# Swapping residues in a minibinder against archaeal prefoldin subunit beta

Target, prefoldin subunit beta from Archaea: MVEDKEIELQSLQQQLQLLSLQKQQLKIQSEEIDHSLNEIEKAKGEMYRLVGPILIKSTKEEIVKDLNDRKSTIDARLQILEKQEDRIKKQITELRSKK

Starting minibinder: SKVFTLNTNLPRDLYFFFYDPDGTLVLSLGGFSSVPAPVPENATDEEILEAMQKAVDEFEEKLQ

The two are predicted to dock like this:
Amino acid sequence: MVEDKEIELQSLQQQLQLLSLQKQQLKIQSEEIDHSLNEIEKAKGEMYRLVGPILIKSTKEEIVKDLNDRKSTIDARLQILEKQEDRIKKQITELRSKK
Amino acid sequence: SKVFTLNTNLPRDLYFFFYDPDGTLVLSLGGFSSVPAPVPENATDEEILEAMQKAVDEFEEKLQ
Repeated sequence: MVEDKEIELQSLQQQLQLLSLQKQQLKIQSEEIDHSLNEIEKAKGEMYRLVGPILIKSTKEEIVKDLNDRKSTIDARLQILEKQEDRIKKQITELRSKK
Repeated sequence: SKVFTLNTNLPRDLYFFFYDPDGTLVLSLGGFSSVPAPVPENATDEEILEAMQKAVDEFEEKLQ
């Protein structure tokens, strides 16, 4: 009925807003990784990872590999969220055209 | 075995200590400006940990 379409449209719009927030959080994480890679590019000698209160001695090579792996995962998730966002946008457009 | 720890609970795991090209120990904050953690020449492990703790404290103060 008309009420059902209005409730469904509102739900889809809320899902789109949540997806947009998730995408923005992932974009921030990807940019932070890029900045870290740039900072450590010229680093020399010992490095340490700080995970909560714990210091872990690491090599530049280990940290660069970990950061590149994380960035790859984040970028892949961003592509998935973009496809989901596009699907929801199409559903909203279709629902509005059915008046 | 002995674990090196700092007094902190920063919520992320993109924090690193590294030596920049000038030889200065710095805390990298995952996209924020680095915080210097200066250590004396031939610093002991204890002196390095103290410098690291000061850098973390300084950053945490700015977050509040």

All structures and changes in binding here were computed, and none was measured.

## The binder's first strand and nearby loops

The complex formed by the target and the binder bearing Phe4Tyr, Asp13Leu and Leu14Thr was predicted to be looser than the starting one. Binder Asp13 had formed a salt bridge with target Arg70, which uncharged leucine could not replace. Thr14 hydrogen-bonded to that arginine but gave up leucine's packing on target Ile33, while Tyr4 held target Leu55 as before. The lost charge pair was a plausible cost, and the starting design stayed.

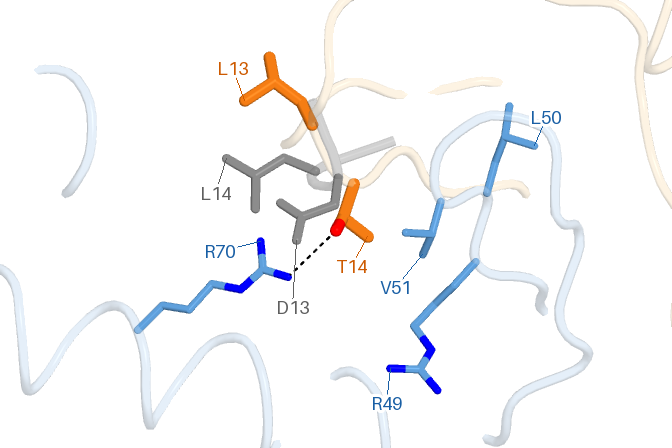
Leu14Thr and Asp13Leu near target Arg49, Leu50, Val51 and Arg70, with old side chains gray (overlaid on the new pose), new ones orange and target residues blue. Dashes in these pictures mark polar contacts in a single prediction; a bond that most other predictions lack is treated as absent in the text.

In terms of predicted binding, Leu29Phe, Phe32Lys and Ile48Lys were an improvement over the start. Binder Ile48 had made no lasting contact, whereas Lys48 formed a salt bridge with target Glu46. Phe29 only brushed target Glu32, and Lys32 grazed target His35 and Glu39. Positive charge near glutamates may have helped, though no swap was tested alone. This became the best design so far, and all three were carried forward.

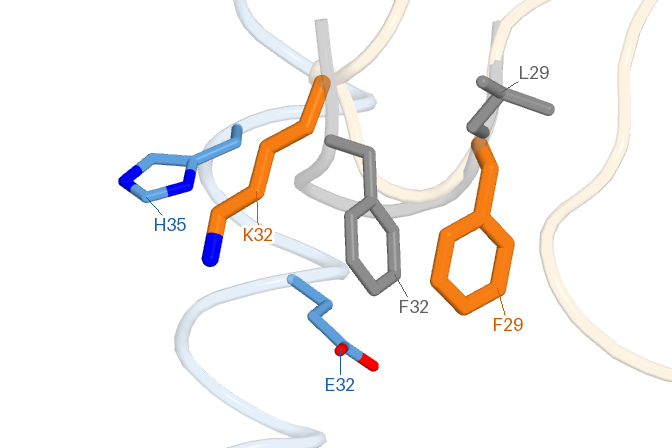
Phe32Lys and Leu29Phe near target Glu32 and His35.

The variant with Leu10His, Arg12Gln, Tyr15Trp and Phe18Val showed a large loss in predicted affinity and was dropped. It could not be placed reliably on the target. Binder Tyr15 had lain against target Leu50, and Phe18 against target Glu39, Ala43 and Met47, so reshaping both may have disturbed the strand's fit.

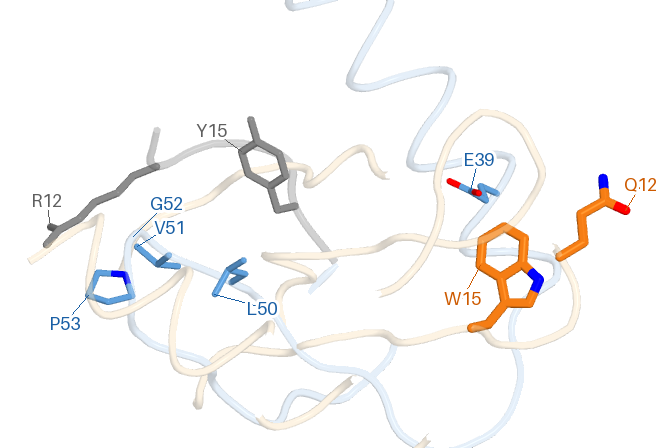
Tyr15Trp and Arg12Gln on the earlier pose, near target Glu39, Leu50 and Pro53.

Computed scoring placed Arg12Asp, Tyr19Leu, Gly30Asn and Ser34Ile far below the best design so far. Binder Tyr19 had made a backbone hydrogen bond to target Lys44 and packed on target Glu46, but leucine only skimmed that loop. Asn30 reached target Arg70, while binder Ser28 lost its bond to target Glu39. A loosened strand end may have contributed.

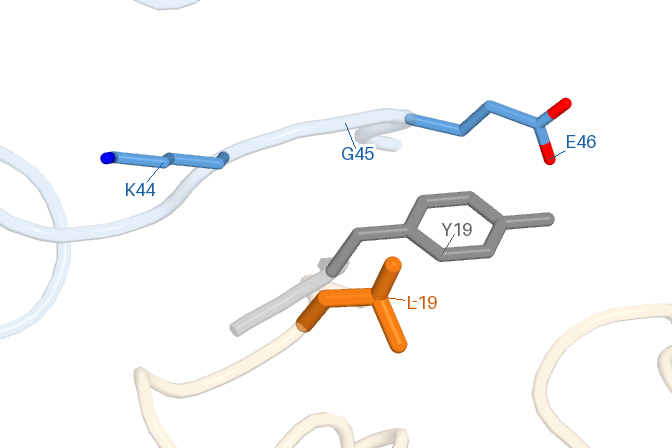
Tyr19Leu beside target Lys44, Gly45 and Glu46.

The predicted consequence of Phe4Trp, Phe18Asn and Tyr19Val was weakened binding, so none was kept. Binder Trp4 added packing on target Tyr48. Asn18 traded some of phenylalanine's packing for hydrogen bonds to the backbone of target Lys44 and Glu46. Val19 bonded to the same glutamate's backbone but lacked tyrosine's packing on it. With gains and losses mixed, the contacts identified no single cause.

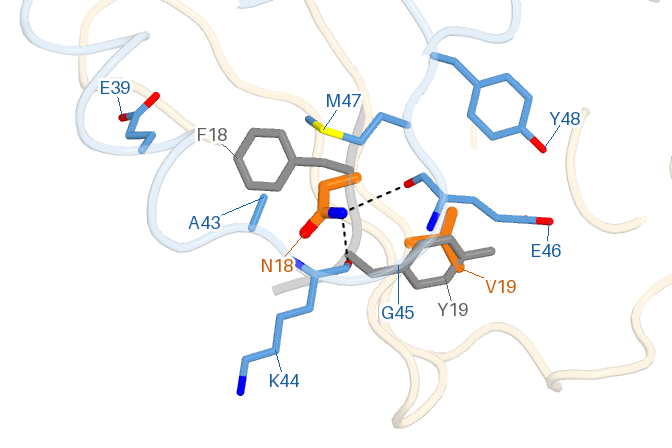
Phe18Asn and Tyr19Val along target Ala43 to Tyr48, with target Glu39 nearby.

With Thr5Tyr, Asp13Ala, Leu14Ala and Phe17Tyr, the modelled complex was far looser than with the best design so far. No dependable pose emerged. Alanine could not keep binder Asp13's salt bridge to target Arg70, and Tyr17 added a hydroxyl to a ring that had packed on target Tyr48 and Leu55. Either could have been costly.

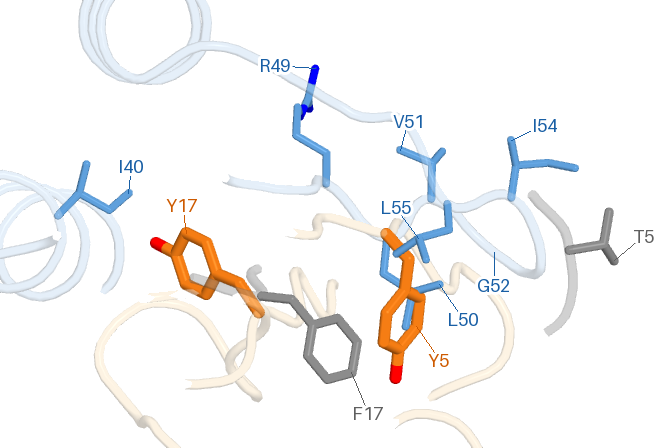
Phe17Tyr and Thr5Tyr on the earlier pose, near target Leu50, Ile54 and Leu55.

## The edge of the target's hairpin

For predicted binding, Thr8Asn, Leu14Gly, Phe18Asn and Asp45Glu were a step forward. Binder Thr8 had scarcely reached the target, whereas Asn8 hydrogen-bonded to the backbone of target Gly52. Gly14 gave up packing on target Glu32 and Ile33 but paired with the backbone of target Leu50. Asn18 still packed on target Ala43 and Met47 and bonded to the backbone of target Lys44, while Glu45 made no lasting contact.

Binder Arg12 also settled against target Gln29 and Glu32. Shedding bulk may have let the strand sit closer, with amides suited to exposed backbone. Since Phe18Asn had also appeared in a losing design, it could not take the credit alone. All four swaps were carried forward in the new best design so far.

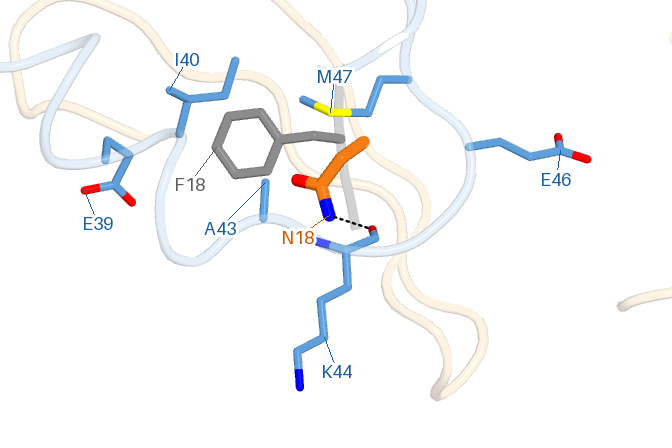
Phe18Asn among target Glu39, Ala43, Lys44 and Met47.

The variant carrying Phe4Trp, Asp13Pro and Tyr19Val suffered a large loss in predicted affinity and was set aside. Binder Trp4 spread onto target Tyr48 and Lys57, but Pro13 lost aspartate's links to target Arg70 and Gly52, and the bonds from binder Asn8 and Gly14 to target Gly52 and Leu50 disappeared. Proline has neither charge nor a backbone NH, and may have distorted the loop.

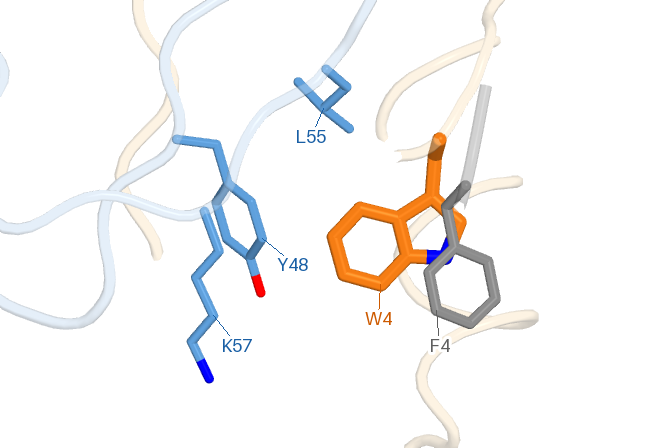
Phe4Trp beside target Tyr48, Leu55 and Lys57.

Scoring of Lys2Glu, Asp13Pro and Tyr19Val put predicted binding far below the best design so far. The binder shifted on the target. Glu2 gained a backbone bond to target Lys57, but Pro13 merely rested on target Arg70, and Val19 lost tyrosine's hold on target Glu46. A bond at the terminus apparently could not offset these losses.

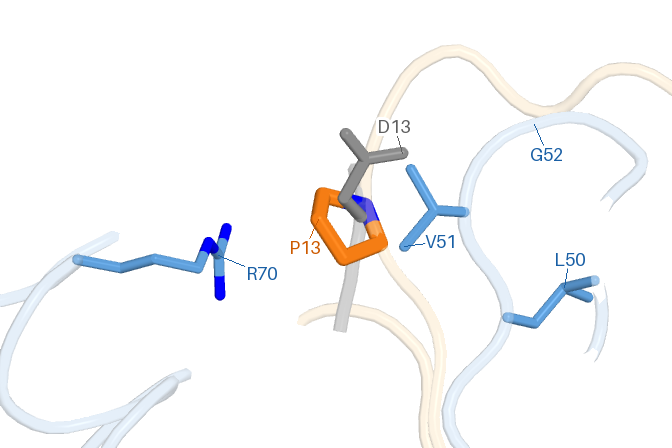
Asp13Pro near target Val51, Gly52 and Arg70.

The expected consequence of Lys2Glu, Asn9Ala and Tyr19Val was greatly weakened binding, and they were discarded. Binder Glu2 again bonded to target Lys57, and Ala9 gained packing on target Gly52 and Pro53. Val19 kept only the backbone bond to target Glu46, and binder Asn8 and Arg12 lost contacts. Asp13 was retained here, so proline could not explain every loss involving Val19.

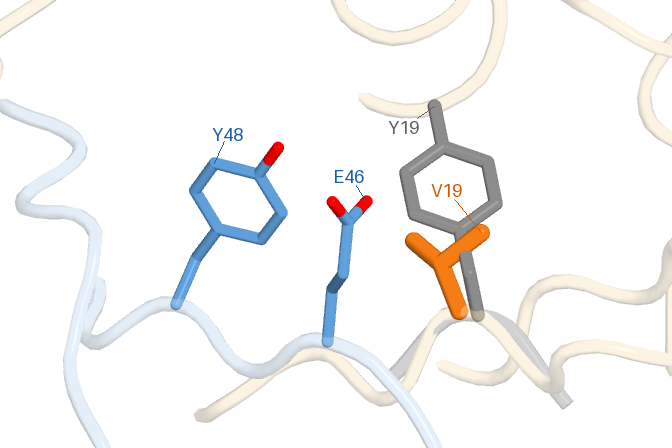
Tyr19Val beside target Glu46 and Tyr48.

The complex with Leu6Val, Asn18Gln, Gly31Ala and Leu49Tyr was predicted to be much looser than with the best design so far, and had no trustworthy pose. Binder Leu6 had packed on target Leu50, which shorter valine might not reach. Glutamine lengthened the amide that had bonded to target Lys44. Both explanations remained guesses.

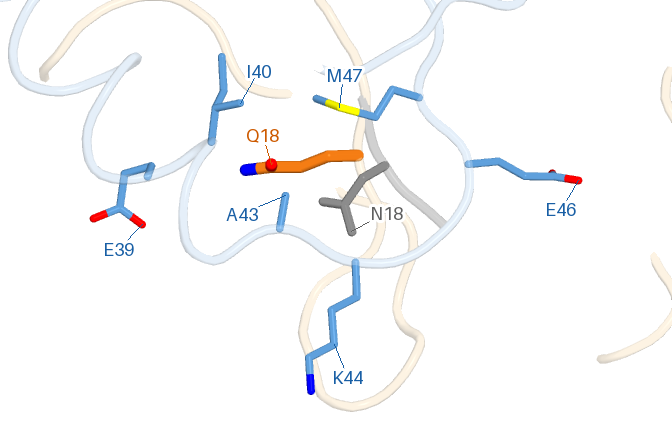
Asn18Gln near target Ala43, Lys44 and Met47.

In modelled binding, Leu6Glu, Arg12Met, Gly14Met and Asn18Arg were a long step backward, and none was kept. The binder moved, and although Arg18 formed a salt bridge with target Glu39, the other new residues had no lasting contacts. Gone were Leu6's packing on target Leu50, Arg12's salt bridge to target Glu32 and Gly14's backbone pairing. Charge at a greasy site and bulk in place of glycine probably fitted poorly.

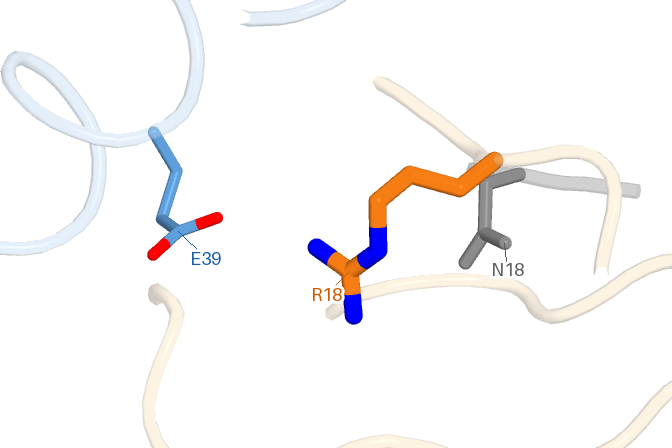
Asn18Arg with target Glu39, the old binder overlaid on the new pose.

## The aromatic contacts and their surroundings

The variant with Asn8Trp, Phe17Val, Pro21His and Gly30Asn gave a steep drop in predicted affinity and was rejected. Its placement was uncertain. Valine offered less surface than binder Phe17 had laid on target Tyr48 and Leu55, and tryptophan removed the amide that had reached target Gly52. The backbone of binder Gly30 had bonded to target Ser36, which may have required glycine's flexibility.

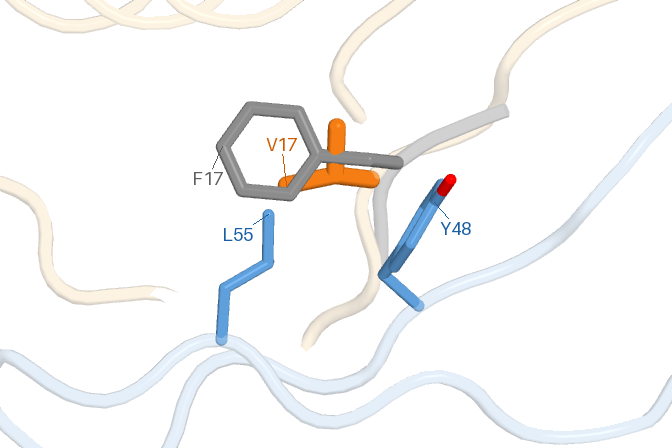
Phe17Val beside target Tyr48 and Leu55.

Computed scoring put Asp13Glu, Phe16Leu, Asp20Glu and Phe29Leu far beneath the best design so far. Binder Glu13 kept the charge yet hardly reached target Arg70, suggesting that length mattered too. Leu16 still packed on target Ile40 and Ile63 and gained Arg49, but lost Ser36 and Met47. Leu29 gave up the packing on target Glu32 and Ser36 that phenylalanine had by then acquired. Glu20 changed little.

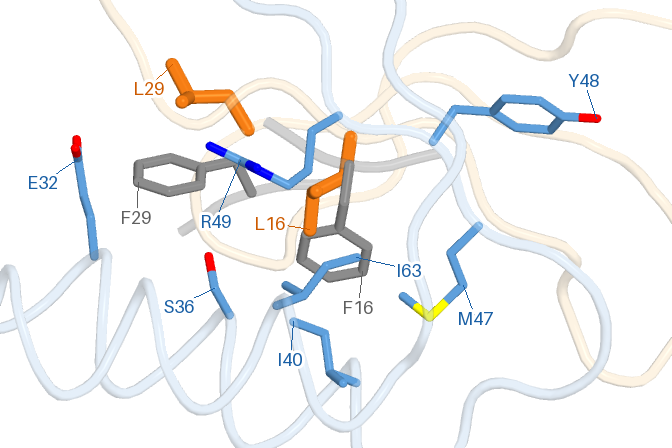
Phe16Leu and Phe29Leu among target Glu32, Ser36, Ile40, Met47 and Ile63.

The predicted result of Phe4Leu, Arg12Ala, Phe16Trp and Phe17Glu was much weaker binding, so these were dropped too. No reliable complex was obtained. Binder Glu17 put charge where a ring had met target Tyr48 and Leu55, Trp16 may have crowded the site by target Ile40, and Ala12 could not pair with target Glu32.

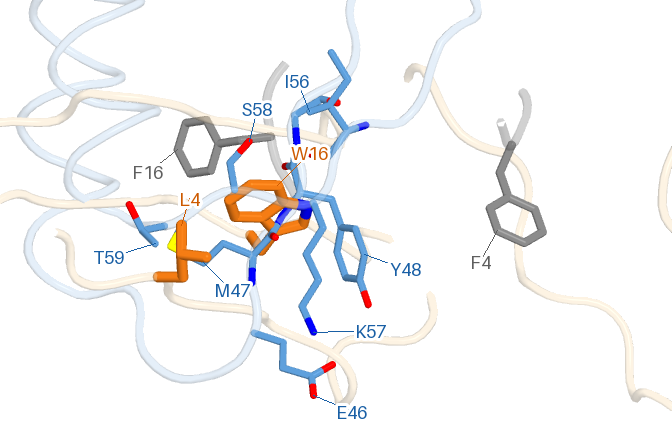
Phe16Trp and Phe4Leu on the earlier pose, near target Met47, Tyr48, Arg49 and Lys57.

The complex bearing Phe4Trp, Asn9Ala and Leu49Val was predicted to be looser than with the best design so far. Binder Trp4 again added target Tyr48 and Lys57, Val49 packed on target Leu55, which leucine had only grazed, and Ala9 made no lasting contact. However, binder Thr5 left target Pro53, and Arg12 lost its packing on target Gln29 and Glu32. Extra contact at one end may have cost fit elsewhere.

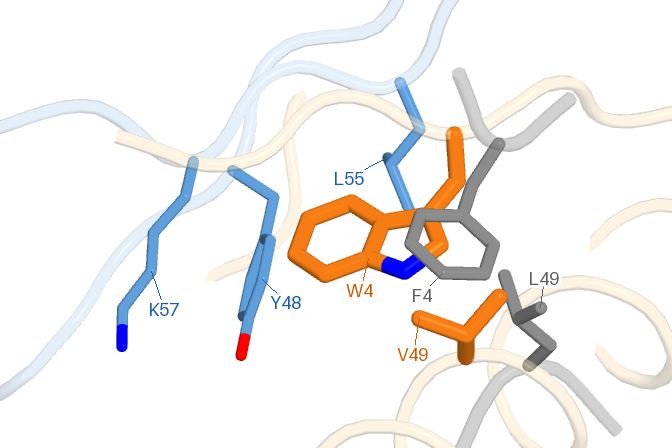
Phe4Trp and Leu49Val around target Tyr48, Leu55 and Lys57.

For expected binding, Val3Ile, Arg12His, Asp13Pro and Pro21Ala were a large step backward and were not retained. The pose was too uncertain to read. Binder Arg12 and Asp13 had formed salt bridges with target Glu32 and Arg70, and neither mostly neutral histidine nor proline was likely to reproduce them.

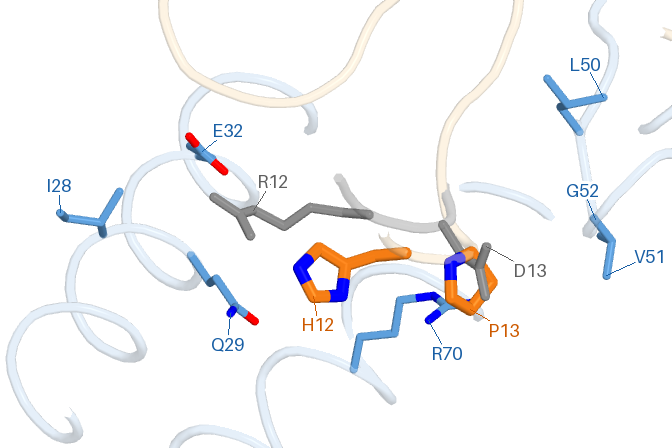
Asp13Pro and Arg12His near target Gln29, Glu32, Gly52 and Arg70.

The variant with Leu6His, Leu10Phe, Phe16Ile and Phe29Tyr showed a heavy loss in predicted affinity and was discarded. It found no convincing pose. Binder His6 put a polar ring where leucine had met target Leu50, and branched Ile16 may have filled the space between target Ile40, Met47 and Ile63 less well than phenylalanine.

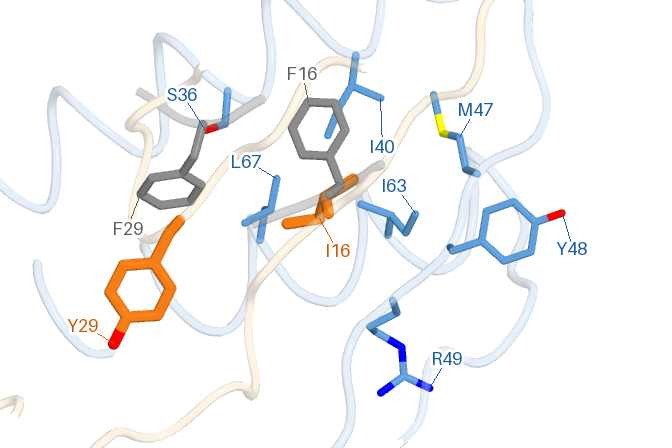
Phe16Ile and Phe29Tyr near target Ser36, Ile40, Met47 and Ile63.

Scoring of Arg12Lys, Phe17Trp, Asp20Gln and Met52Phe placed predicted binding far below the best design so far, with no credible pose. Binder Phe17 and Met52 had both packed on target Tyr48 and Leu55, so enlarging them together may have overfilled that patch. Lys12 kept the charge but lacked arginine's broad hydrogen-bonding tip.

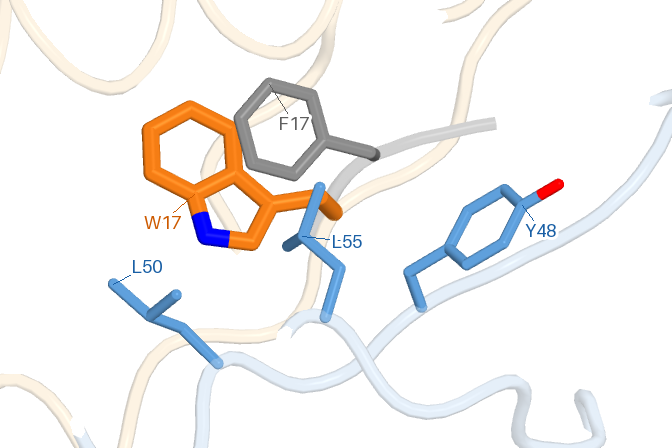
Phe17Trp beside target Tyr48, Leu50 and Leu55.

## The whole interface

The best design overall carried Thr8Asn, Leu14Gly, Phe18Asn, Leu29Phe, Phe32Lys, Asp45Glu and Ile48Lys. It was predicted to bind far better than the start, with a confidently modelled interface, although binder Lys48's earlier salt bridge was no longer among its main contacts.

Final sequence: SKVFTLNNNLPRDGYFFNYDPDGTLVLSFGGKSSVPAPVPENATEEEKLEAMQKAVDEFEEKLQ

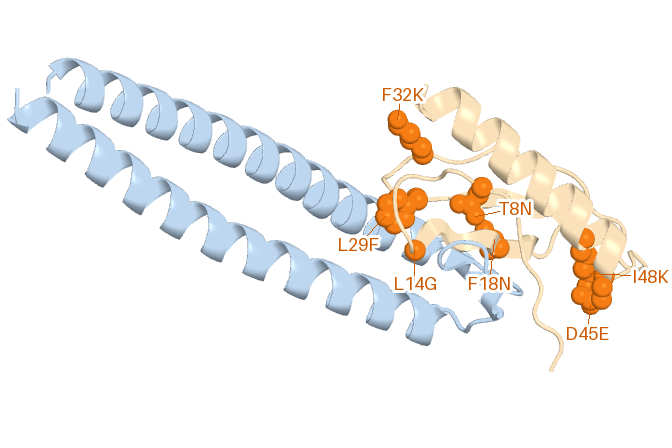
The final complex, with the target pale blue, the binder pale orange and side chains that differ from the start as orange spheres.

Because swaps always came in groups, preferences at single positions remained inferences. The predictions favored a binder strand paired with the target's backbone, with Gly14 and Tyr15 bonding to target Leu50, Phe17 to target Tyr48, and Tyr19 to target Glu46. Binder Phe4 and Leu6 added backbone bonds to target Leu55 and Pro53.

For packing, they favored phenylalanine at binder position 16 against target Ile40, Met47 and Ile63, and at 29 against target Glu32 and Ser36. Binder Phe17 and Met52 covered target Tyr48 and Leu55, and Leu6 covered target Leu50. The polar positions suited short amides at binder 8 and 18, facing the backbone of target Gly52 and Lys44, with Arg12 opposite target Glu32 and Asp13 opposite target Arg70.

The predictions argued against replacing binder Asp13, even with glutamate, resizing Phe16 or Phe17, putting polar groups at 6 or 17, restoring bulk at 14, or shrinking Tyr19. Added contacts, such as those of Trp4, never came with better predicted binding in the combinations tried.